# Design review: a minibinder against a DUF1643 protein

The starting design was a helical minibinder of 67 residues, set against a DUF1643 domain-containing protein from Streptosporangiaceae. All structures and binding effects described here were computed, and none was measured in an experiment.

Target sequence: MRVHSDNRQPGPPARATGRGAVIDGPYRYDLWRTWTTAAHPSTCAWVMLNPSTADHTSDDPTIRRCIAYSRAWGHGALVVRNLFAFRSRNPQELLSADDPVGPDNDLWLTAHLDGVDRVVLAWGTGRYPRLAGDRWRRVAALLAPRNPVCLRTAKDGQPVHPLYQRADLNPIPWKEAA

Starting design: MSEELRRKADYLIKAVESMSDEEGYDLLKEILWRVRDADYSEEDQEIAFKGFREIKRIVKEREEARR

Predicted complex (target, then binder):
């Protein structure tokens, strides 16, 4: 397991000043971005389906969208975690991975949760959140003490993925469908 | 720093044997966060994660033995 961090020197106030990721073989367990110089920035945790191409130095369209929402809501930092730690651009690859969750993902999902100010569920709809014996249910149970929020719920009650949503959404309480 | 981390890891490996399952899992999460938050060298990360894996094995084996 490797922690990759790129703590930039102090620069213009509106720029990202800290970034990194935790990578272990095919898994990414954590990714973070800080765009303020405050000592204790308000931090937004995002829980999505699985990692795509973003790493400690580069963002993908999804990470940029999460940053935009988090900034609009007044946060100075974000962390990104996932139902499945297995890195893939195509969620269909989760079906064939030997262990798509990752052996340490539940520990990373719950690590330092009392230090974040908001937990946003955004793993999307359809069959993929239900893999590995309704994976979404286990993660929802792990995160329930933090009273998680979402952008919106889909018809099946799942929290929508942030890509292709309106930019001006505000977070709403997430309530698990019975 | 490396030698100090090895001593800390050895201490925590011993300490976890007397912890509850909940305390053991809280320790594992604390180790992960400390390594993520600290600016450790590659060598020091390897020392810390080796200790994490050992502690994880002890906690998991103990939990399974109680079934």
């Amino acid at each position: 397991m490797r922690v990759h961090s790129d703590n930039r020197q102090p620069g213009p106030p509106a720029r990202a000043t800290g970034r990194g990721a935790v990578i272990d073989g095919p898994y990414r367990y954590d990714l973070w971005r800080t765009w303020t110089t405050a000592a204790h920035p308000s931090t937004c945790a995002w829980v999505m389906l699985n990692p795509s191409t973003a790493d400690h130095t580069s963002d993908d369209p999804t990470i940029r969208r999460c940053i935009a929402y988090s900034r609009a809501w007044g946060h100075g930092a974000l962390v990104v975690r996932n139902l499945f730690a297995f890195r893939s651009r195509n969620p269909q690859e989760l079906l064939s991975a030997d262990d798509p969750v990752g052996p340490d993902n539940d520990l990373w999902l719950t690590a330092h949760l009392d230090g974040v100010d908001r937990v946003v569920l955004a793993w999307g709809t359809g069959r993929y959140p239900r893999l590995a014996g309704d994976r979404w249910r286990r993660v929802a149970a792990l995160l329930a003490p933090r009273n998680p929020v979402c952008l919106r719920t889909a018809k099946d009650g799942q929290p929508v993925h942030p890509l292709y949503q309106r930019a001006d959404l505000n977070p709403i309480p997430w309530k698990e469908a019975a | 720093m490396s030698e100090e981390l090895r001593r800390k890891a050895d201490y925590l490996i011993k300490a976890v044997e007397s912890m509850s399952d909940e305390e053991g899992y809280d320790l594992l999460k604390e180790i992960l966060w400390r390594v993520r938050d600290a600016d450790y060298s590659e060598e020091d990360q390897e020392i810390a994660f080796k200790g994490f894996r050992e502690i994880k094995r002890i906690v998991k084996e103990r939990e399974e033995a109680r079934r």

The binder met the target with its second and third helices. From the second, Leu28, Lys29 and Leu32 lay against a target helix bearing Leu107, Trp108 and Thr110, and Trp33 touched target His112 just beyond it. Binder Arg36 reached the target's strands, forming a salt bridge with Asp30.

From the third helix, Glu42, Gln45 and Phe49 engaged the target's N-terminal Met1, Arg2 and Val3. Binder Phe52 rested on target Asp104 and Leu107, while Lys56 formed a salt bridge with that aspartate and a hydrogen bond to the backbone of target Pro103.

## 1. Positions 28 and 36

With glutamine in place of Leu28 and histidine in place of Arg36, the binder was predicted to bind far worse than the starting design. No reliable pose emerged. Leu28 had covered target Leu107, and Arg36 had paired with target Asp30 while lying against target Trp32 and Trp108. Either a more polar side chain at 28 or a shorter, mostly neutral one at 36 could have been responsible.

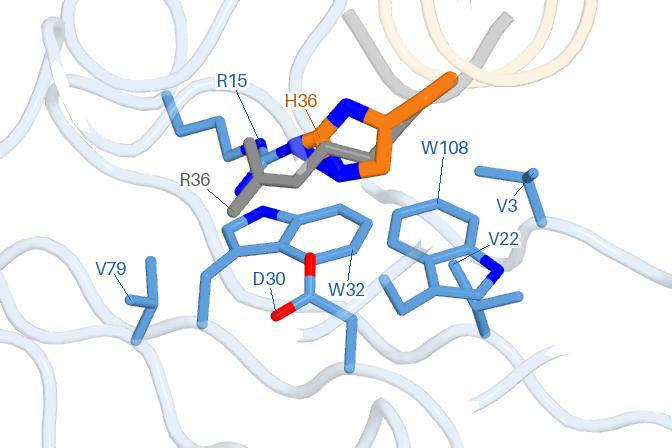
Histidine in place of binder Arg36 near target Asp30, Trp32 and Trp108, with the old side chain gray, the new one orange and target residues blue. Here and below, any dashes link polar atoms that lie close in one sampled model; some don't hold up in repeat predictions, and the text doesn't count them.

## 2. Position 33

Tyrosine in place of Trp33 decreased predicted affinity. Both rings rested against target His112, so the contacts offered no clear explanation, although tryptophan's broader surface may have covered this loop better.

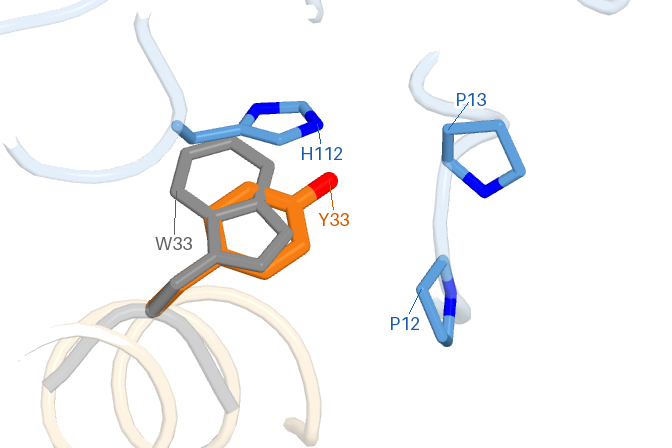
Tyrosine in place of binder Trp33, with target Pro12, Pro13 and His112.

## 3. Position 32

The variant with isoleucine in place of Leu32 was predicted to bind worse. Isoleucine kept the contacts with target Leu107 and Trp108 and added Ala111, and binder Trp33 gained a hydrogen bond to target His112. However, binder Lys29 lost target Ala111, and Lys56 lost its bond to the target's Pro103 backbone. Branching closer to the main chain may have altered how the helix seated.

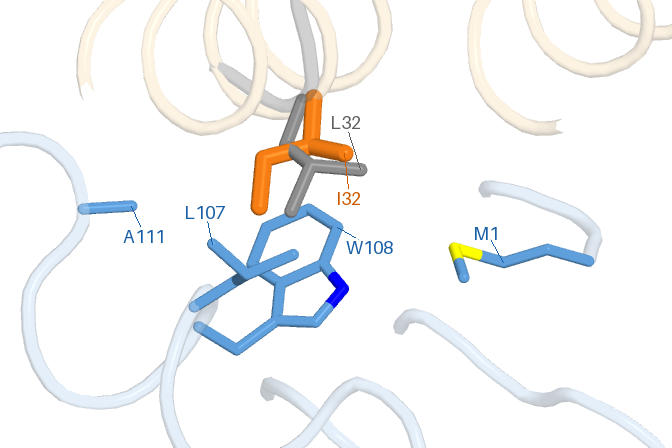
Isoleucine in place of binder Leu32, with target Leu107, Trp108 and Ala111.

## 4. Position 36

Predicted affinity decreased sharply with histidine in place of Arg36 as the only mutation. Again the binder found no dependable pose. Histidine probably lacked the reach and charge to pair with target Asp30. This mutation was enough to account for the first variant's result, leaving the effect of glutamine at 28 unknown.

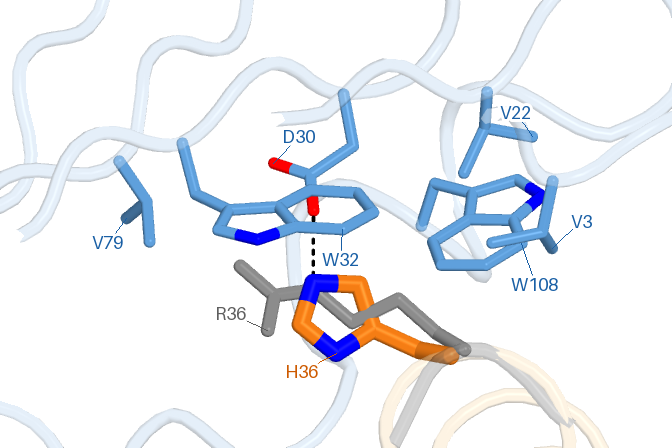
Histidine in place of binder Arg36, beside target Asp30, Trp32 and Trp108.

## 5. Position 49

Proline in place of Phe49 gave a variant predicted to bind much worse. The phenyl ring had lain over target Met1 and Val3, whereas proline made no lasting contact and the binder adopted a different pose. Proline lacks the backbone hydrogen that a helix relies on, so distortion of the third helix may have compounded the loss of hydrophobic surface.

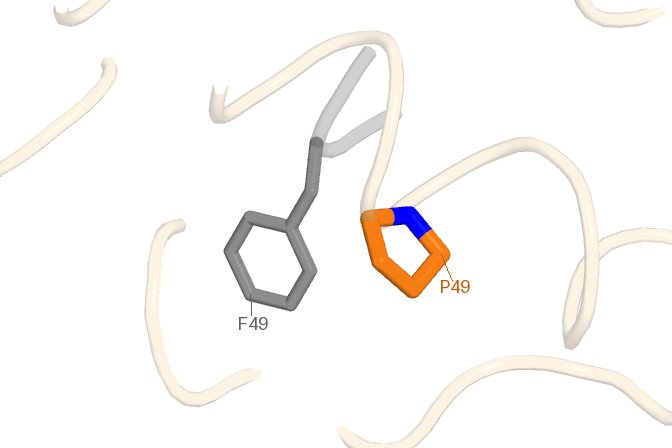
Proline in place of binder Phe49, with the old binder overlaid on the new pose.

## 6. Positions 29 and 44

Arginine in place of Lys29, together with glutamate in place of Asp44, left predicted affinity about the same. Arginine touched target Leu107, Thr110 and Ala111 as lysine had, and neither acid at 44 held a contact with the target. Both mutations conserved charge, and neither was kept.

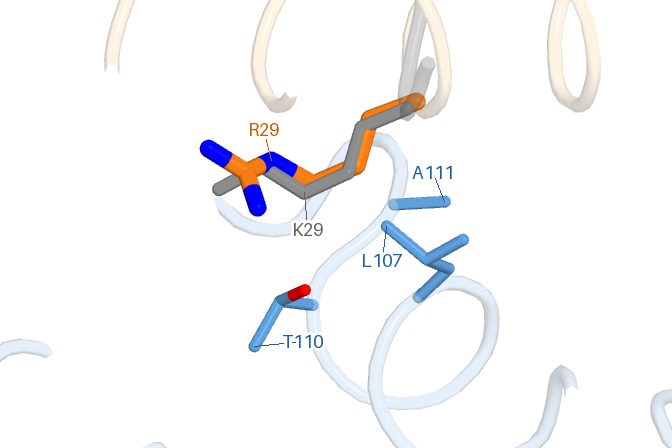
Arginine in place of binder Lys29, with target Leu107, Thr110 and Ala111.

## 7. Positions 36 and 52

A variant carrying proline in place of Arg36 and isoleucine in place of Phe52 was predicted to bind far worse. Its placement on the target was uncertain. Proline could not supply the salt bridge to target Asp30 and may have bent the second helix. Isoleucine replaced a ring that had covered target Asp104 and Leu107, but its share of the loss could not be separated.

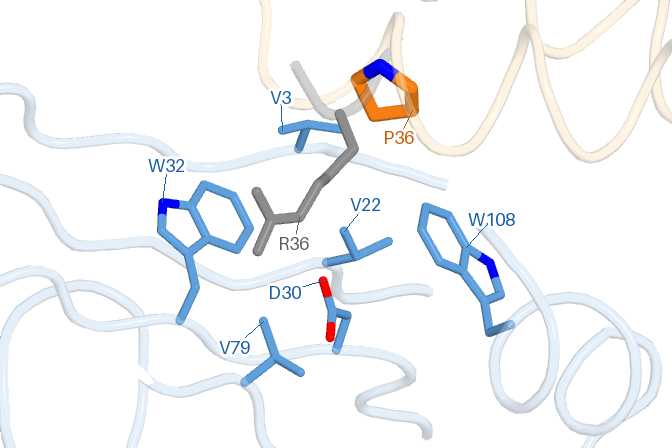
Proline in place of binder Arg36, overlaid on the earlier pose near target Asp30, Trp32 and Trp108.

## 8. Position 46

Aspartate in place of Glu46 increased predicted affinity, and this variant replaced the starting design as the current lead. Glutamate had made no persistent contact, but aspartate formed a salt bridge with target Arg2. Binder Glu42 gave up its own salt bridge to that arginine and gained a backbone hydrogen bond to it, while Gln45 now hydrogen-bonded to it and lay alongside it. The shorter acid seemed to hold Arg2 where all three residues could engage it.

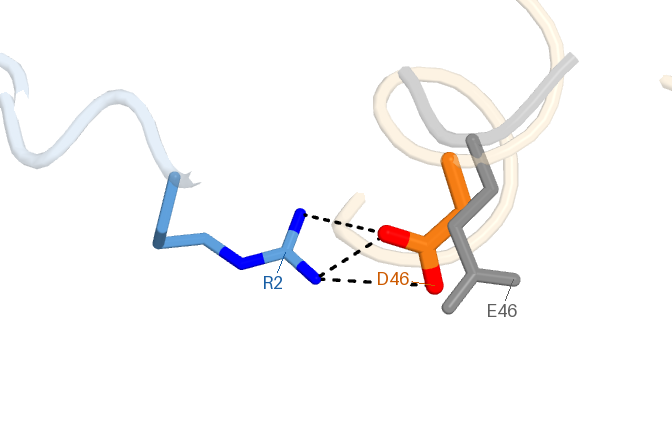
Aspartate in place of binder Glu46, with target Arg2.

## 9. Position 32

With aspartate in place of Leu32, predicted affinity decreased steeply from that of the current lead. The complex no longer had a well-defined arrangement. Leucine had nestled against target Leu107 and Trp108, and burying a carboxylate there would probably cost it its water without offering a positive partner.

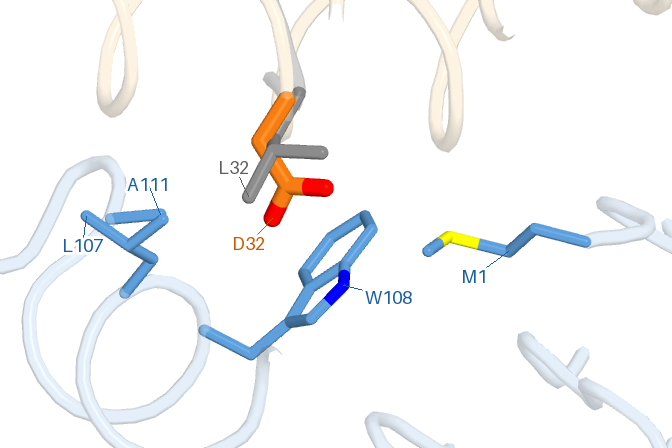
Aspartate in place of binder Leu32, overlaid on the earlier pose near target Leu107 and Trp108.

## 10. Position 36

Tyrosine in place of Arg36 was predicted to bind far worse. It touched target Val22, Asp30, Trp32 and Trp108 and even hydrogen-bonded to Asp30, but the salt bridge was gone. As with histidine, a ring apparently could not stand in for a long, positively charged side chain.

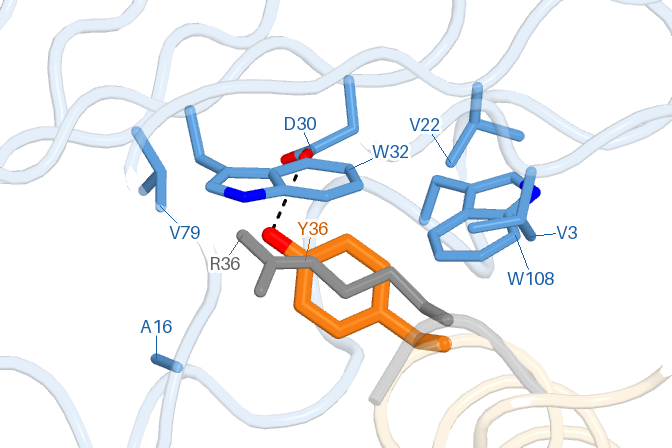
Tyrosine in place of binder Arg36, among target Val22, Asp30, Trp32 and Trp108.

## 11. Positions 29 and 39

Combining arginine in place of Lys29 with glycine in place of Asp39 gave a variant predicted to bind better. Both mutations passed into the current lead. Arginine retained target Thr110 and Ala111 but no longer met Leu107. In the binder's loop, aspartate had only grazed target Asn7, and glycine made no stable contact.

These contacts did not explain the gain. Arginine had brought no benefit in variant 6, which hinted at a role for glycine, perhaps through loop flexibility, but glycine was never tested alone.

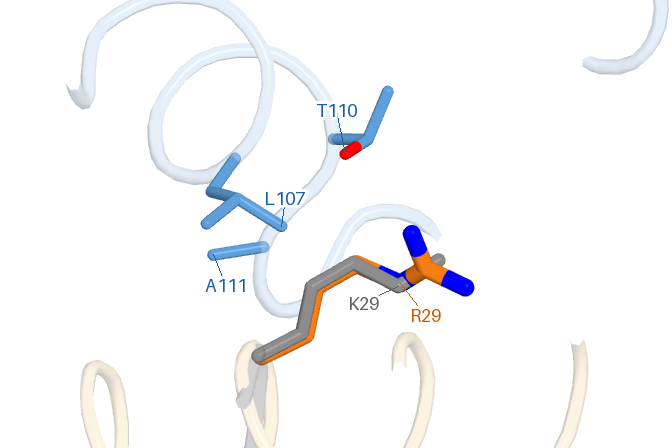
Arginine in place of binder Lys29, near target Leu107, Thr110 and Ala111.

## 12. Positions 29 and 36

Isoleucine in place of Arg29 and glutamate in place of Arg36 together caused a large decrease in predicted affinity. No convincing pose remained. Glutamate put a negative charge where arginine had faced target Asp30, making repulsion a likely cause. The effect of replacing Arg29, which had lain on target Thr110 and Ala111, stayed unresolved.

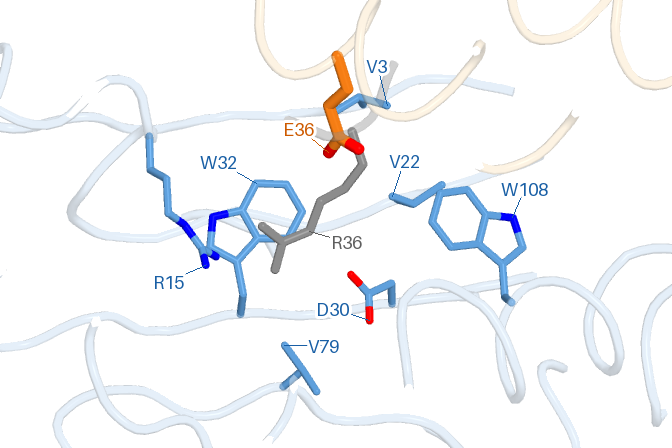
Glutamate in place of binder Arg36, overlaid on the earlier pose near target Asp30, Trp32 and Trp108.

## 13. Position 37

Predicted affinity increased with threonine in place of Asp37, and the mutation joined the current lead. Aspartate had merely brushed target Arg15, and threonine kept no regular contact with the target. The contacts did not account for the improvement, which may have arisen within the binder near the end of its second helix.

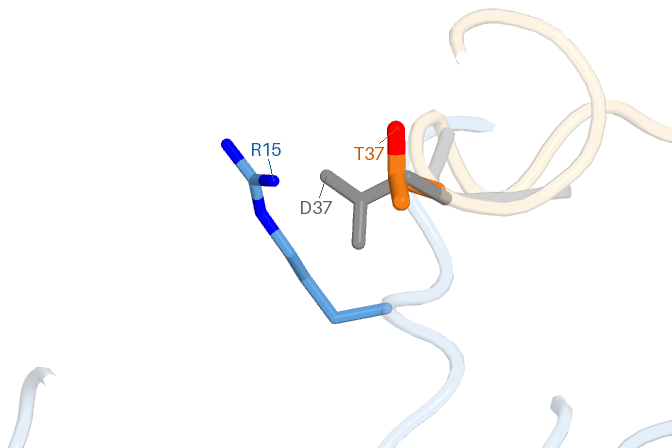
Threonine in place of binder Asp37, with target Arg15.

## 14. Position 42

Phenylalanine in place of Glu42 made little difference to predicted affinity and was not kept. The ring still lay against target Arg2, but this position's backbone hydrogen bond to it disappeared, as did the contacts between binder Gln45 and Arg2. An aromatic face against the arginine may have offset those losses.

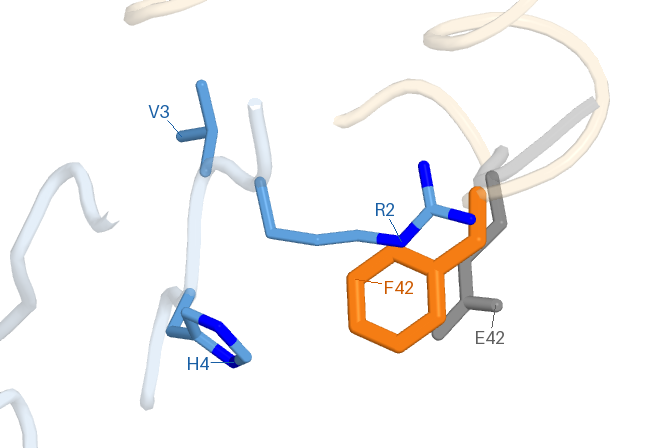
Phenylalanine in place of binder Glu42, with target Arg2, Val3 and His4.

## 15. Position 32

The variant with tyrosine in place of Leu32 was predicted to bind much worse than the current lead. Tyrosine still met target Leu107 and Trp108, reached Met1 and Asp104, and hydrogen-bonded to Asp104 and Trp108. The pose shifted, with binder Arg29 gaining a hydrogen bond to target Thr110 and Phe52 losing target Asp104. The larger ring probably pushed the binder out of its preferred seat, outweighing the extra contacts.

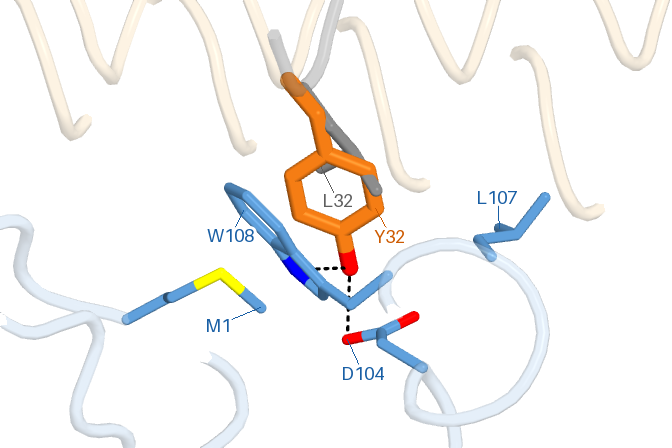
Tyrosine in place of binder Leu32, with target Met1, Asp104, Leu107 and Trp108.

## What the target favored

The best design was variant 13, with arginine in place of Lys29, threonine in place of Asp37, glycine in place of Asp39 and aspartate in place of Glu46.

Final design: MSEELRRKADYLIKAVESMSDEEGYDLLREILWRVRTAGYSEEDQDIAFKGFREIKRIVKEREEARR

It was predicted to bind far better than the starting design, with a confidently modelled interface. Its contacts included hydrogen bonds from the backbone of binder Gly39 and Tyr40 to target Arg8, and from Trp33 to target His112.

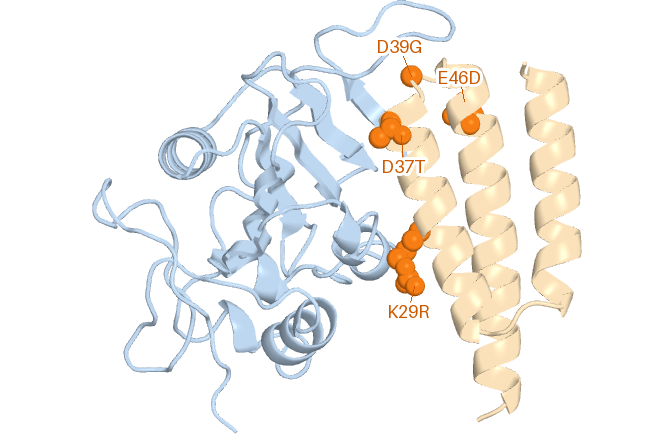
The final complex, with the target pale blue, the binder pale orange and side chains that differ from the start as orange spheres.

The predictions favored a hydrophobic center with charge pairs around it. On the binder, that meant arginine at 36 for target Asp30, aspartate at 46 for target Arg2, and leucine at 32 against target Leu107 and Trp108. Tryptophan suited position 33 better than tyrosine, and Phe49 covered target Met1 and Val3, though only proline challenged it. Leu28, Gln45, Phe52 and Lys56 also carried the interface but were never varied alone.

There was more freedom at the binder's edges. Position 29 accepted lysine or arginine, position 42 tolerated an aromatic ring, and the best design had uncharged residues at 37 and 39. The predictions argued against replacing Arg36, putting proline into the contacting helices, or giving position 32 a charged, bulky or beta-branched side chain, even when it added contacts.